# An antibody Fv against the ribosome-associated protein YbcJ

The binder covered one face of a YbcJ helix, together with neighbouring loops and part of a strand. This surface mixed hydrophobic side chains with exposed acidic ones. All structures and effects on binding described here were computed, not measured.

Target sequence: MATFSLSKHPHVELCDLLKLEGWSESGAQAKIAIADGLVKVDGAVETRKRCKIVAGQTVSFEGQSVKVTA

Starting Fv: VH: QVQLVQSGGGVVQPRRSLRLSCAASGFPFSELDMHWVRQAPGKGLEWVAVITYDGSNKYYADSVKGRFTVSRDNSKNTLYLQMNSLRAEDTSVYYCARTLPRTGKRKKGTIAFATWGQGTLVTVSS VL: QPVLTQPPSASGSPGQRVTISCSGSSSFMRSNYINWYQQLPGTAPKLLIYSDNSRISGVPDRFSGSKSGTSASLAISGLQSEDEAVYYCAARDNSLDDSAVFGGGTKLTVL

The two are predicted to dock like this:
Amino acid sequence: MATFSLSKHPHVELCDLLKLEGWSESGAQAKIAIADGLVKVDGAVETRKRCKIVAGQTVSFEGQSVKVTA
Amino acid sequence: QVQLVQSGGGVVQPRRSLRLSCAASGFPFSELDMHWVRQAPGKGLEWVAVITYDGSNKYYADSVKGRFTVSRDNSKNTLYLQMNSLRAEDTSVYYCARTLPRTGKRKKGTIAFATWGQGTLVTVSS
Amino acid sequence: QPVLTQPPSASGSPGQRVTISCSGSSSFMRSNYINWYQQLPGTAPKLLIYSDNSRISGVPDRFSGSKSGTSASLAISGLQSEDEAVYYCAARDNSLDDSAVFGGGTKLTVL
């Protein structure tokens, strides 16, 4: 499973994570994907566009997953 | 809530014109490409037209090219289909549809219609 | 314009598994994602599966999609009477930018 490092930050917003992973071409497209229910956090659909993701959580989108690490 | 509400259908004679409207709410309309899809009575789905999010590009099925014009007014969150020179074979329920956001697995992504209007019947009687 | 071919009908009894196929040329199927729609009588189509095998939120996991070679499949396990509908496969038409093509539809009857 791929990993995403928070690199000393306490969290990352879900819409920013999608953009930084290259799963979404823009922040606006990321927010639409989240609102449409296309994204899961720890196996559950997450619709909050700016949901704070912390170390230990897993984010998945279209068969792609990342584990978020400190 | 994401919604597409259609209006403008009816019964018209051949060679006449009709304009369909599709009002969007609950999503950022100006960020997404919009499509028209039609279904003749008892038949399958047929793609008709697309207009890009900013209105800069429009594409049409060969069956309607030169007769139909798709347009959008992003200030009113409304999609339009102008249908000119109507023919009996244009008789269909017309749906407007919004795509999913572009996904990153392929260069142009998938064209999947996440939200559909309720459909508007157009009957062209000879 | 590419052609997506579906059987015109399918049937199954409650609780059974049914599959609906969608065929196209090898090059087209390899190059394009397949989406699946359900159309209940008198209603607009509803997106079930996108990008070959991704379920839309709220779609039960007894619906699944797959693709191999020249064919894509929609599988419905634990068949229920409310699954009686017409099912369409669809794809991007890569001969026209940003356009789509639909299969002819499969009418599923629940016995």
């Amino acid at each position: 499973m791929a990993t995403f490092s928070l690199s000393k930050h306490p969290h990352v917003e879900l819409c920013d994570l999608l953009k930084l992973e290259g799963w979404s071409e823009s922040g606006a497209q990321a927010k639409i994907a989240i609102a449409d229910g296309l994204v899961k956090v720890d196996g559950a659909v997450e619709t909050r566009k700016r949901c704070k993701i912390v170390a230990g959580q897993t984010v998945s989108f279209e068969g792609q997953s990342v584990k978020v690490t400190a | 809530q994401v919604q597409l509400v259609q209006s403008g259908g009816g019964v018209v004679q051949p060679r006449r014109s009709l304009r369909l409207s599709c009002a969007a709410s609950g999503f950022p309309f100006s960020e997404l490409d919009m499509h028209w899809v039609r279904q003749a009575p008892g038949k399958g789905l047929e793609w008709v037209a697309v207009i890009t999010y900013d209105g800069s590009n429009k594409y049409y099925a060969d069956s309607v090219k030169g007769r139909f014009t798709v347009s959008r007014d992003n200030s009113k969150n409304t999609l339009y289909l102008q249908m000119n020179s109507l023919r009996a074979e244009d008789t269909s329920v017309y749906y407007c549809a919004r795509t999913l956001p572009r996904t990153g697995k392929r260069k142009k992504g998938t064209i999947a219609f996440a939200t559909w209007g309720q459909g508007t019947l157009v009957t062209v009687s000879s | 314009q590419p052609v997506l071919t579906q059987p015109p009908s399918a049937s199954g009894s409650p609780g059974q598994r049914v599959t609906i196929s969608c065929s196209g040329s090898s090059s087209f199927m390899r190059s394009n994602y397949i989406n699946w729609y359900q159309q209940l009588p008198g209603t607009a189509p509803k997106l079930l599966i996108y990008s070959d095998n991704s379920r839309i939120s709220g779609v039960p996991d007894r619906f699944s999609g797959s693709k191999s070679g020249t064919s894509a499949s929609l599988a419905i396990s634990g068949l229920q009477s409310e699954d009686e509908a017409v099912y369409y496969c669809a794809a991007r038409d890569n001969s026209l930018d940003d356009s789509a093509v639909f299969g002819g539809g499969t009418k599923l009857t629940v016995l």

Binder residues carry H: or L: for the heavy or light chain and are numbered sequentially along each chain; target residues have no prefix. At the start, CDR-H1 lay against the helix at Gln29 and Ile32. CDR-H3 touched the same helix and extended to Glu25, Leu38, Phe61 and Glu62, while the light chain met Gly37, Leu38 and Glu62. Each design was compared with its parent, the best design up to that point.

## 1. H:R102T

H:R102T reduced predicted binding. In the parent, H:Arg102 of CDR-H3 formed a salt bridge with Glu25 and hydrogen-bonded to Gln29 through its backbone. The mutant could not be placed reliably on the target, perhaps because threonine is short and offers Glu25 no opposite charge.

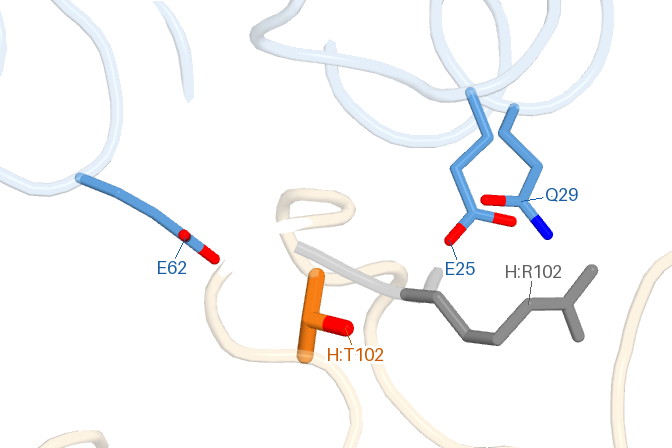
H:R102T near Glu25, Gln29 and Glu62, with the old side chain gray, the new one orange and target residues blue. Throughout, dashed lines are the polar contacts of just the one model drawn; the discussion ignores those that don't recur across predictions.

## 2. H:E31Q

Predicted binding was essentially unchanged by H:E31Q, and the parent was kept. Both residues at this CDR-H1 position hydrogen-bonded to Gln29 through their main chain, which probably explains why the charge mattered little.

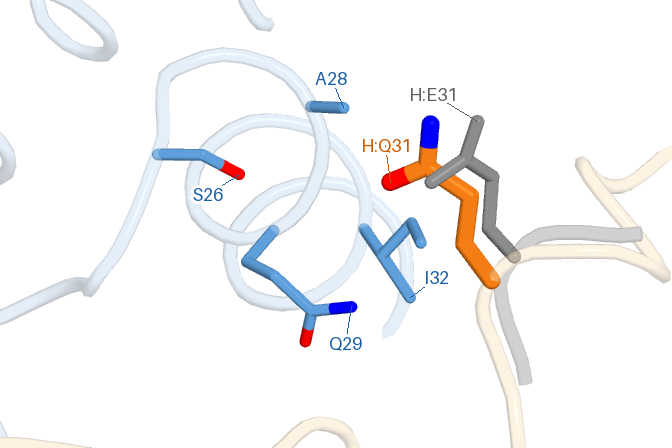
H:E31Q beside Ala28, Gln29 and Ile32.

## 3. H:T103D

With H:T103D, the modelled interaction got weaker. H:Thr103 in CDR-H3 had rested against Phe61 and Glu62, hydrogen-bonding to the latter. Aspartate gave no dependable binding geometry; its negative charge was plausibly unwelcome beside a carboxylate and an aromatic ring.

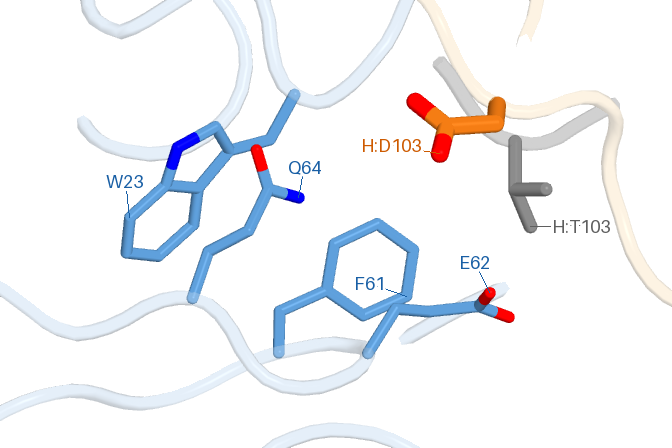
H:T103D with Trp23, Phe61 and Glu62.

## 4. H:R98E

H:R98E was predicted to diminish binding. H:Arg98, at the base of CDR-H3, had formed a salt bridge with Asp36 on the helix. Reversing the charge would turn that attraction into repulsion, a likely reason why the modelled complex became uncertain.

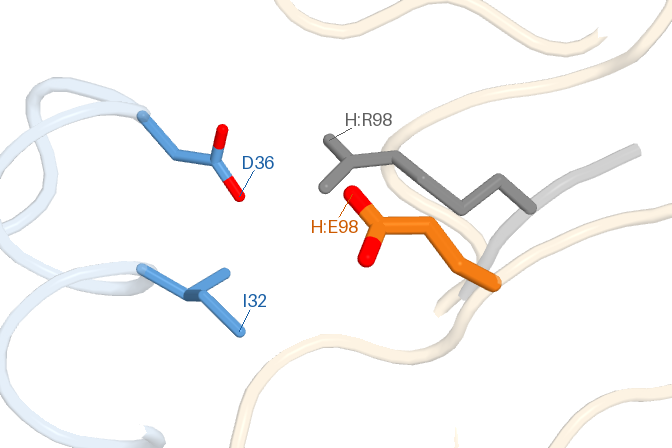
H:R98E near Ile32 and Asp36.

## 5. H:R98H

H:R98H was expected to reduce affinity, and it yielded no convincing arrangement on the target. Histidine is shorter than arginine and mostly neutral. Together with the glutamate result, this suggested that Asp36 needed a positive partner within reach, and that merely avoiding repulsion was insufficient.

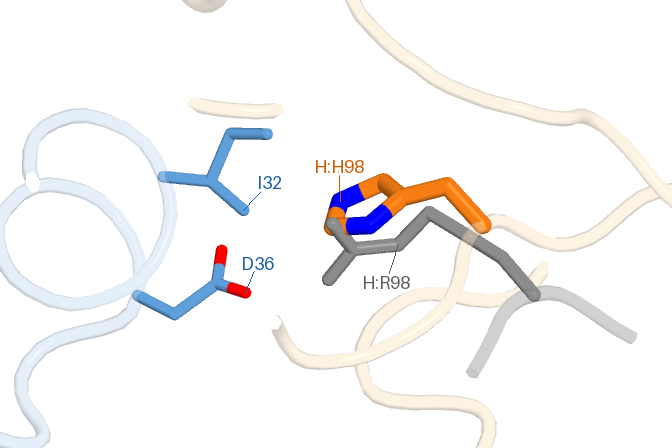
H:R98H with Ile32 and Asp36.

## 6. H:R102G

Predicted binding fell with H:R102G, and the position of the Fv was left in doubt. Glycine could in principle keep the backbone bond to Gln29 but, like threonine, could not supply the salt bridge to Glu25. Added loop flexibility may also have hurt.

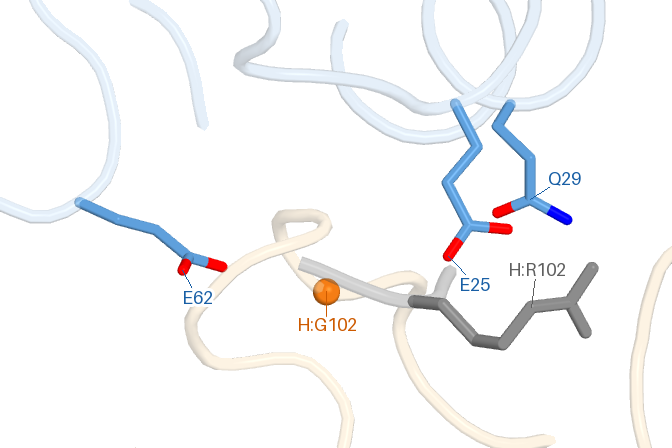
H:R102G near Glu25, Gln29 and Glu62.

## 7. H:T103P

H:T103P improved predicted binding, and this design became the parent. Proline gave up threonine's packing on Phe61 and hydrogen bond to Glu62, only grazing Trp23, Glu25 and Glu62. Farther along CDR-H3, however, H:Arg106 and H:Lys107 gained hydrogen bonds to the backbones of Glu21 and Glu62, respectively. Proline restricts backbone rotation, so it may have shaped the loop to bring those residues into play, without aspartate's negative charge.

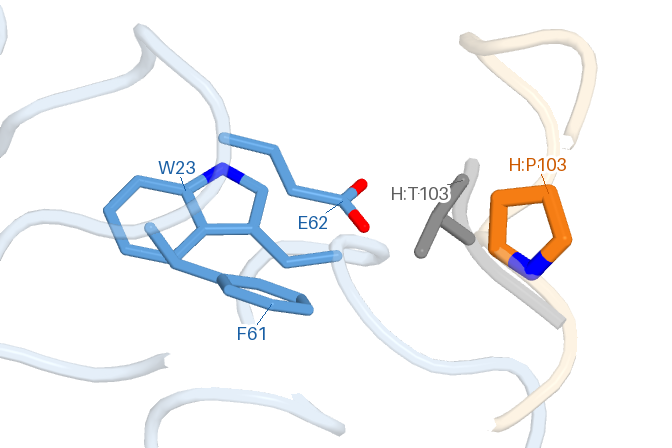
H:T103P beside Trp23, Phe61 and Glu62.

## 8. L:Y50G

The modelled interaction got much weaker with L:Y50G. The framework residue L:Tyr50 had lain against Leu38, and without its ring no reliable complex emerged. The light chain apparently provided important hydrophobic cover for this target loop.

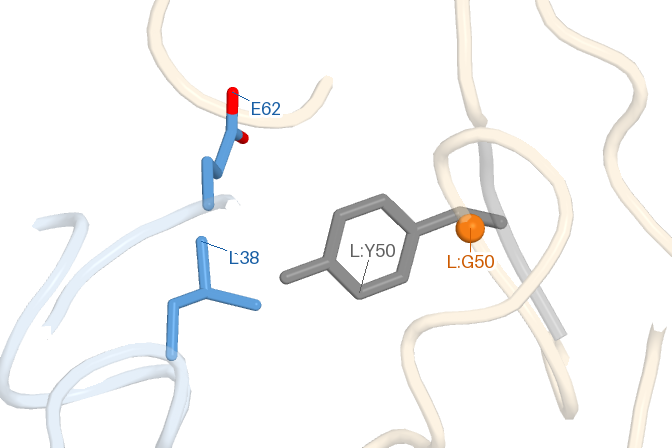
L:Y50G with Leu38 and Glu62.

## 9. H:R102Y

H:R102Y was predicted to diminish binding sharply. In this parent, arginine packed along Glu25 and Gln29 besides making its salt bridge and backbone bond. Tyrosine offered bulk, yet its placement was as uncertain as that of threonine and glycine. All three lacked a positive charge, pointing to the Glu25 pairing as the likely requirement.

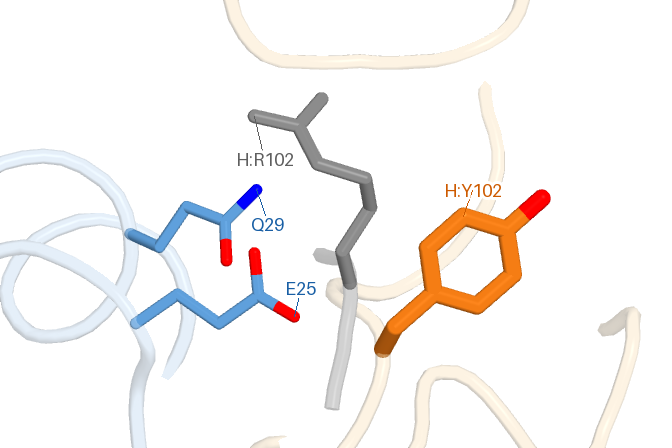
H:R102Y beside Glu25 and Gln29.

## 10. H:G104T

Predicted binding dropped steeply with H:G104T. H:Gly104 in CDR-H3 had shared a main-chain hydrogen bond with the backbone of Trp23. The mutant gave no trustworthy geometry, possibly because a branched side chain hindered this close approach.

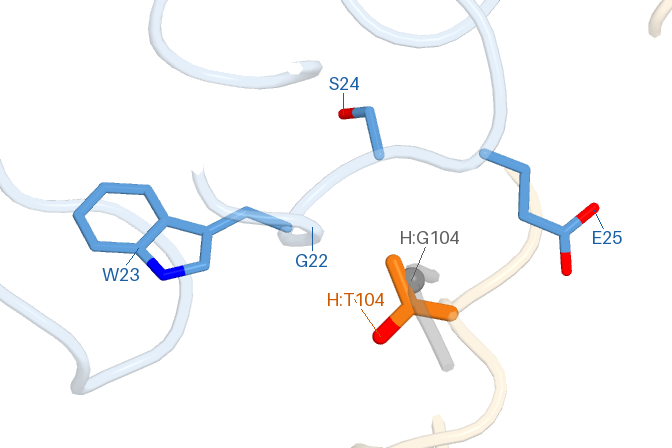
H:G104T near Gly22, Trp23, Ser24 and Glu25.

## 11. H:L32Y

H:L32Y was expected to reduce affinity greatly. H:Leu32 of CDR-H1 had made an aliphatic contact with Ile32 on the helix. The larger, more polar tyrosine may have fitted poorly there, though the complex was too uncertain to show how.

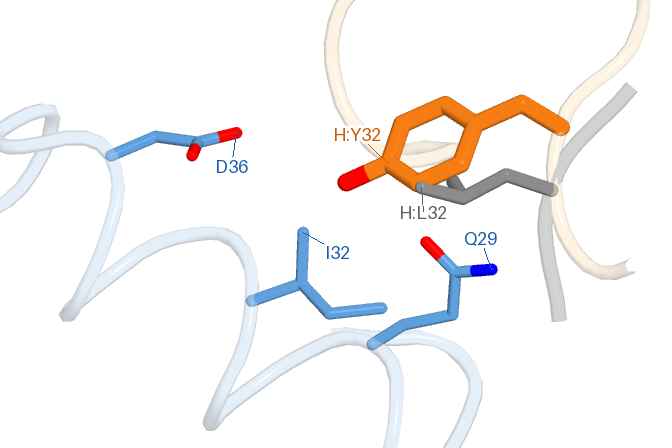
H:L32Y with Gln29, Ile32 and Asp36.

## 12. H:K107M

H:K107M was predicted to boost binding and was carried forward. Lysine's hydrogen bond to the Glu62 backbone gave way to methionine packing against Trp23, Phe61, Glu62 and Gln64. A flexible, nonpolar side chain probably suited this partly aromatic patch better than a charged one. Nearby, H:Lys105 and H:Arg106 gained main-chain hydrogen bonds with the Gly22 backbone, and H:Arg106 formed a salt bridge with Glu21.

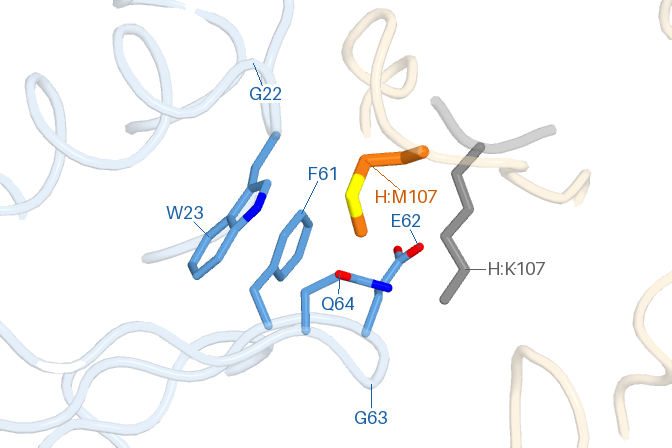
H:K107M among Trp23, Phe61, Glu62 and Gln64.

## 13. H:G104Y

With H:G104Y, the modelled interaction became far weaker. Glycine's backbone bond to Trp23 gave way to an unresolved binding mode. Since threonine had fared similarly, this position seemed to need either the absence of a side chain or a backbone conformation that favors glycine.

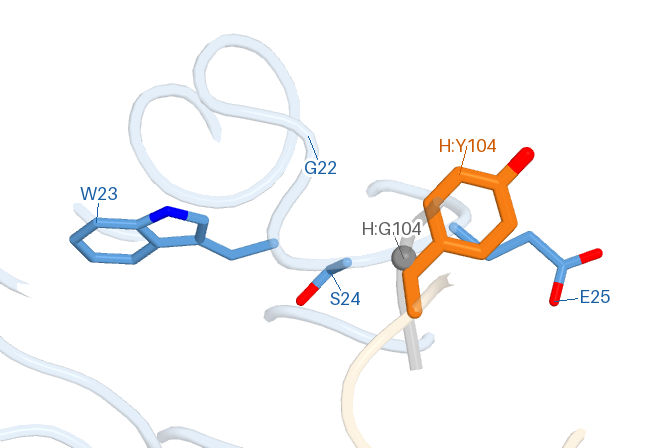
H:G104Y near Gly22, Trp23, Ser24 and Glu25.

## 14. H:L32G

H:L32G reduced predicted binding substantially. It removed the side chain that had met Ile32, and the Fv could no longer be positioned with confidence. Taken with the tyrosine result, this suggested a need for a medium-sized hydrophobic residue.

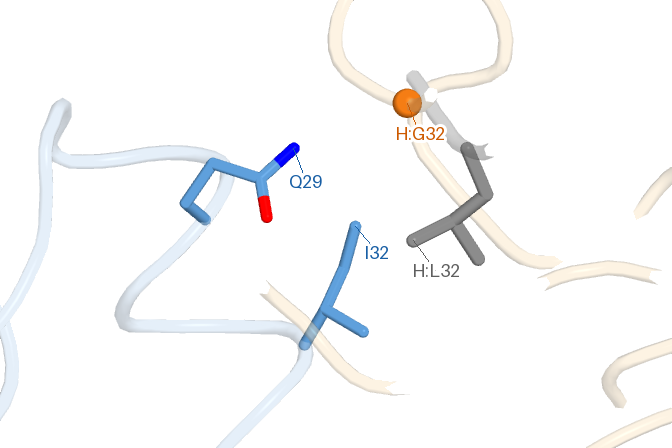
H:L32G beside Gln29 and Ile32.

## 15. H:A114L

H:A114L was expected to enhance affinity, and it gave the new parent. Alanine at this CDR-H3 position had made no persistent target contact, whereas leucine reached Asp36. Elsewhere, H:Glu31 lost its packing against Ala28. Leucine may have filled space beside the helix, although a nonpolar contact with an acidic residue did not fully explain the gain.

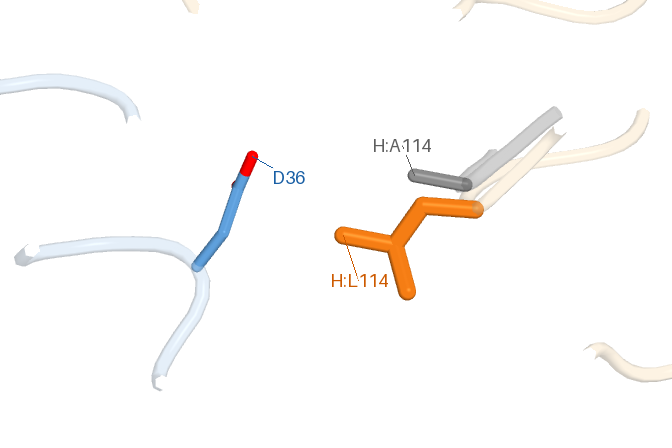
H:A114L with Asp36.

## 16. H:P101I

Predicted binding was much reduced by H:P101I. H:Pro101 in CDR-H3 had nestled against Gln29, Ile32, Ala33 and Leu38. Isoleucine kept the helix contacts and exchanged Leu38 for Ser24 and Phe61. The contacts alone did not account for so large a decline; proline's compact shape or backbone restraint may have been what mattered.

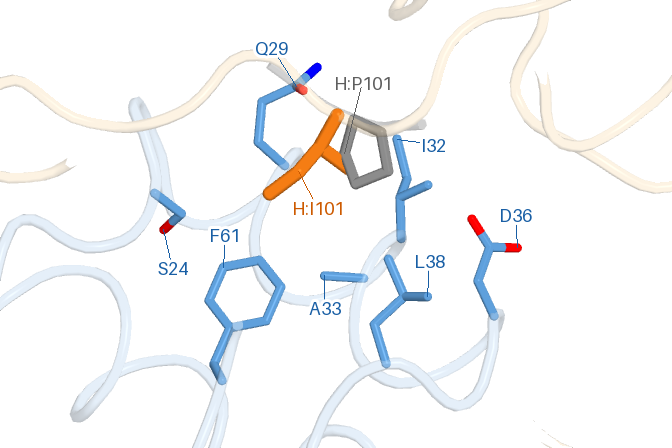
H:P101I among Ser24, Gln29, Ile32, Ala33, Leu38 and Phe61.

## 17. H:R106N

H:R106N left predicted binding about the same, so the parent was retained. Asparagine lost the salt bridge with Glu21 but preserved the hydrogen bonds to the Glu21 and Gly22 backbones and the packing on Gly22. The charge pair therefore appeared dispensable while those contacts remained.

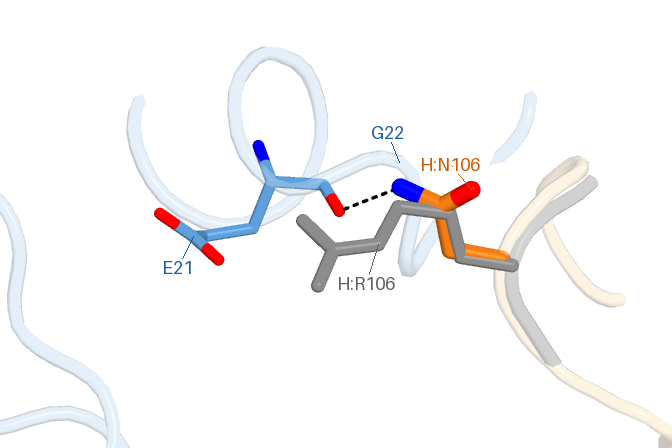
H:R106N beside Glu21 and Gly22.

## The resulting Fv

The best design was design 15, which combined H:T103P, H:K107M and H:A114L, all in CDR-H3. Its predicted binding was far better than that of the starting Fv, and its interface was modelled with confidence.

Final sequence: VH: QVQLVQSGGGVVQPRRSLRLSCAASGFPFSELDMHWVRQAPGKGLEWVAVITYDGSNKYYADSVKGRFTVSRDNSKNTLYLQMNSLRAEDTSVYYCARTLPRPGKRMKGTIAFLTWGQGTLVTVSS VL: QPVLTQPPSASGSPGQRVTISCSGSSSFMRSNYINWYQQLPGTAPKLLIYSDNSRISGVPDRFSGSKSGTSASLAISGLQSEDEAVYYCAARDNSLDDSAVFGGGTKLTVL

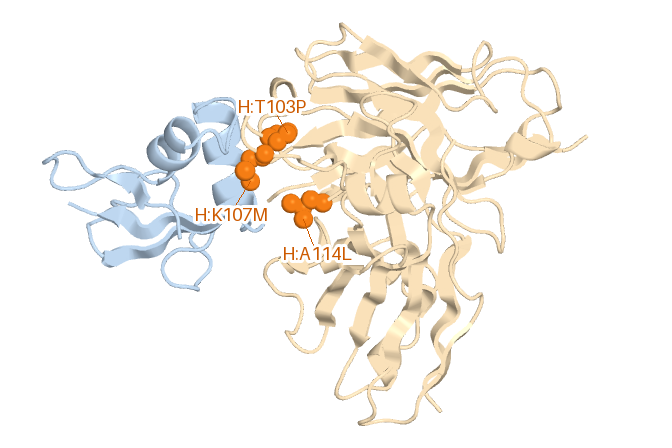
The whole final complex, with the target pale blue, the binder pale orange and side chains that differ from the start as orange spheres.

## What YbcJ wanted from a binder

The predictions favored two positive anchors, H:Arg98 opposite Asp36 and H:Arg102 opposite Glu25. Not every charge counted equally, since H:Glu31 and H:Arg106 each tolerated an amide replacement that kept the backbone bonds.

They also favored well-fitted hydrophobic contacts: H:Leu32 on Ile32, H:Pro101 between the helix and Leu38, the ring of L:Tyr50 over Leu38, and H:Met107 against Trp23 and Phe61. H:Leu114 added packing at Asp36. Within CDR-H3, H:Pro103 and H:Gly104 appeared to support a loop shape that paired its main chain with that of Gly22 and Trp23.

The changes to avoid, by these predictions, were neutralizing or reversing either anchor, placing an acid at H:103 near Glu62, adding a side chain at H:104, and swapping H:Pro101 for a branched residue. Removing the side chain at L:50 or H:32, or enlarging the latter to an aromatic ring, was also strongly disfavored.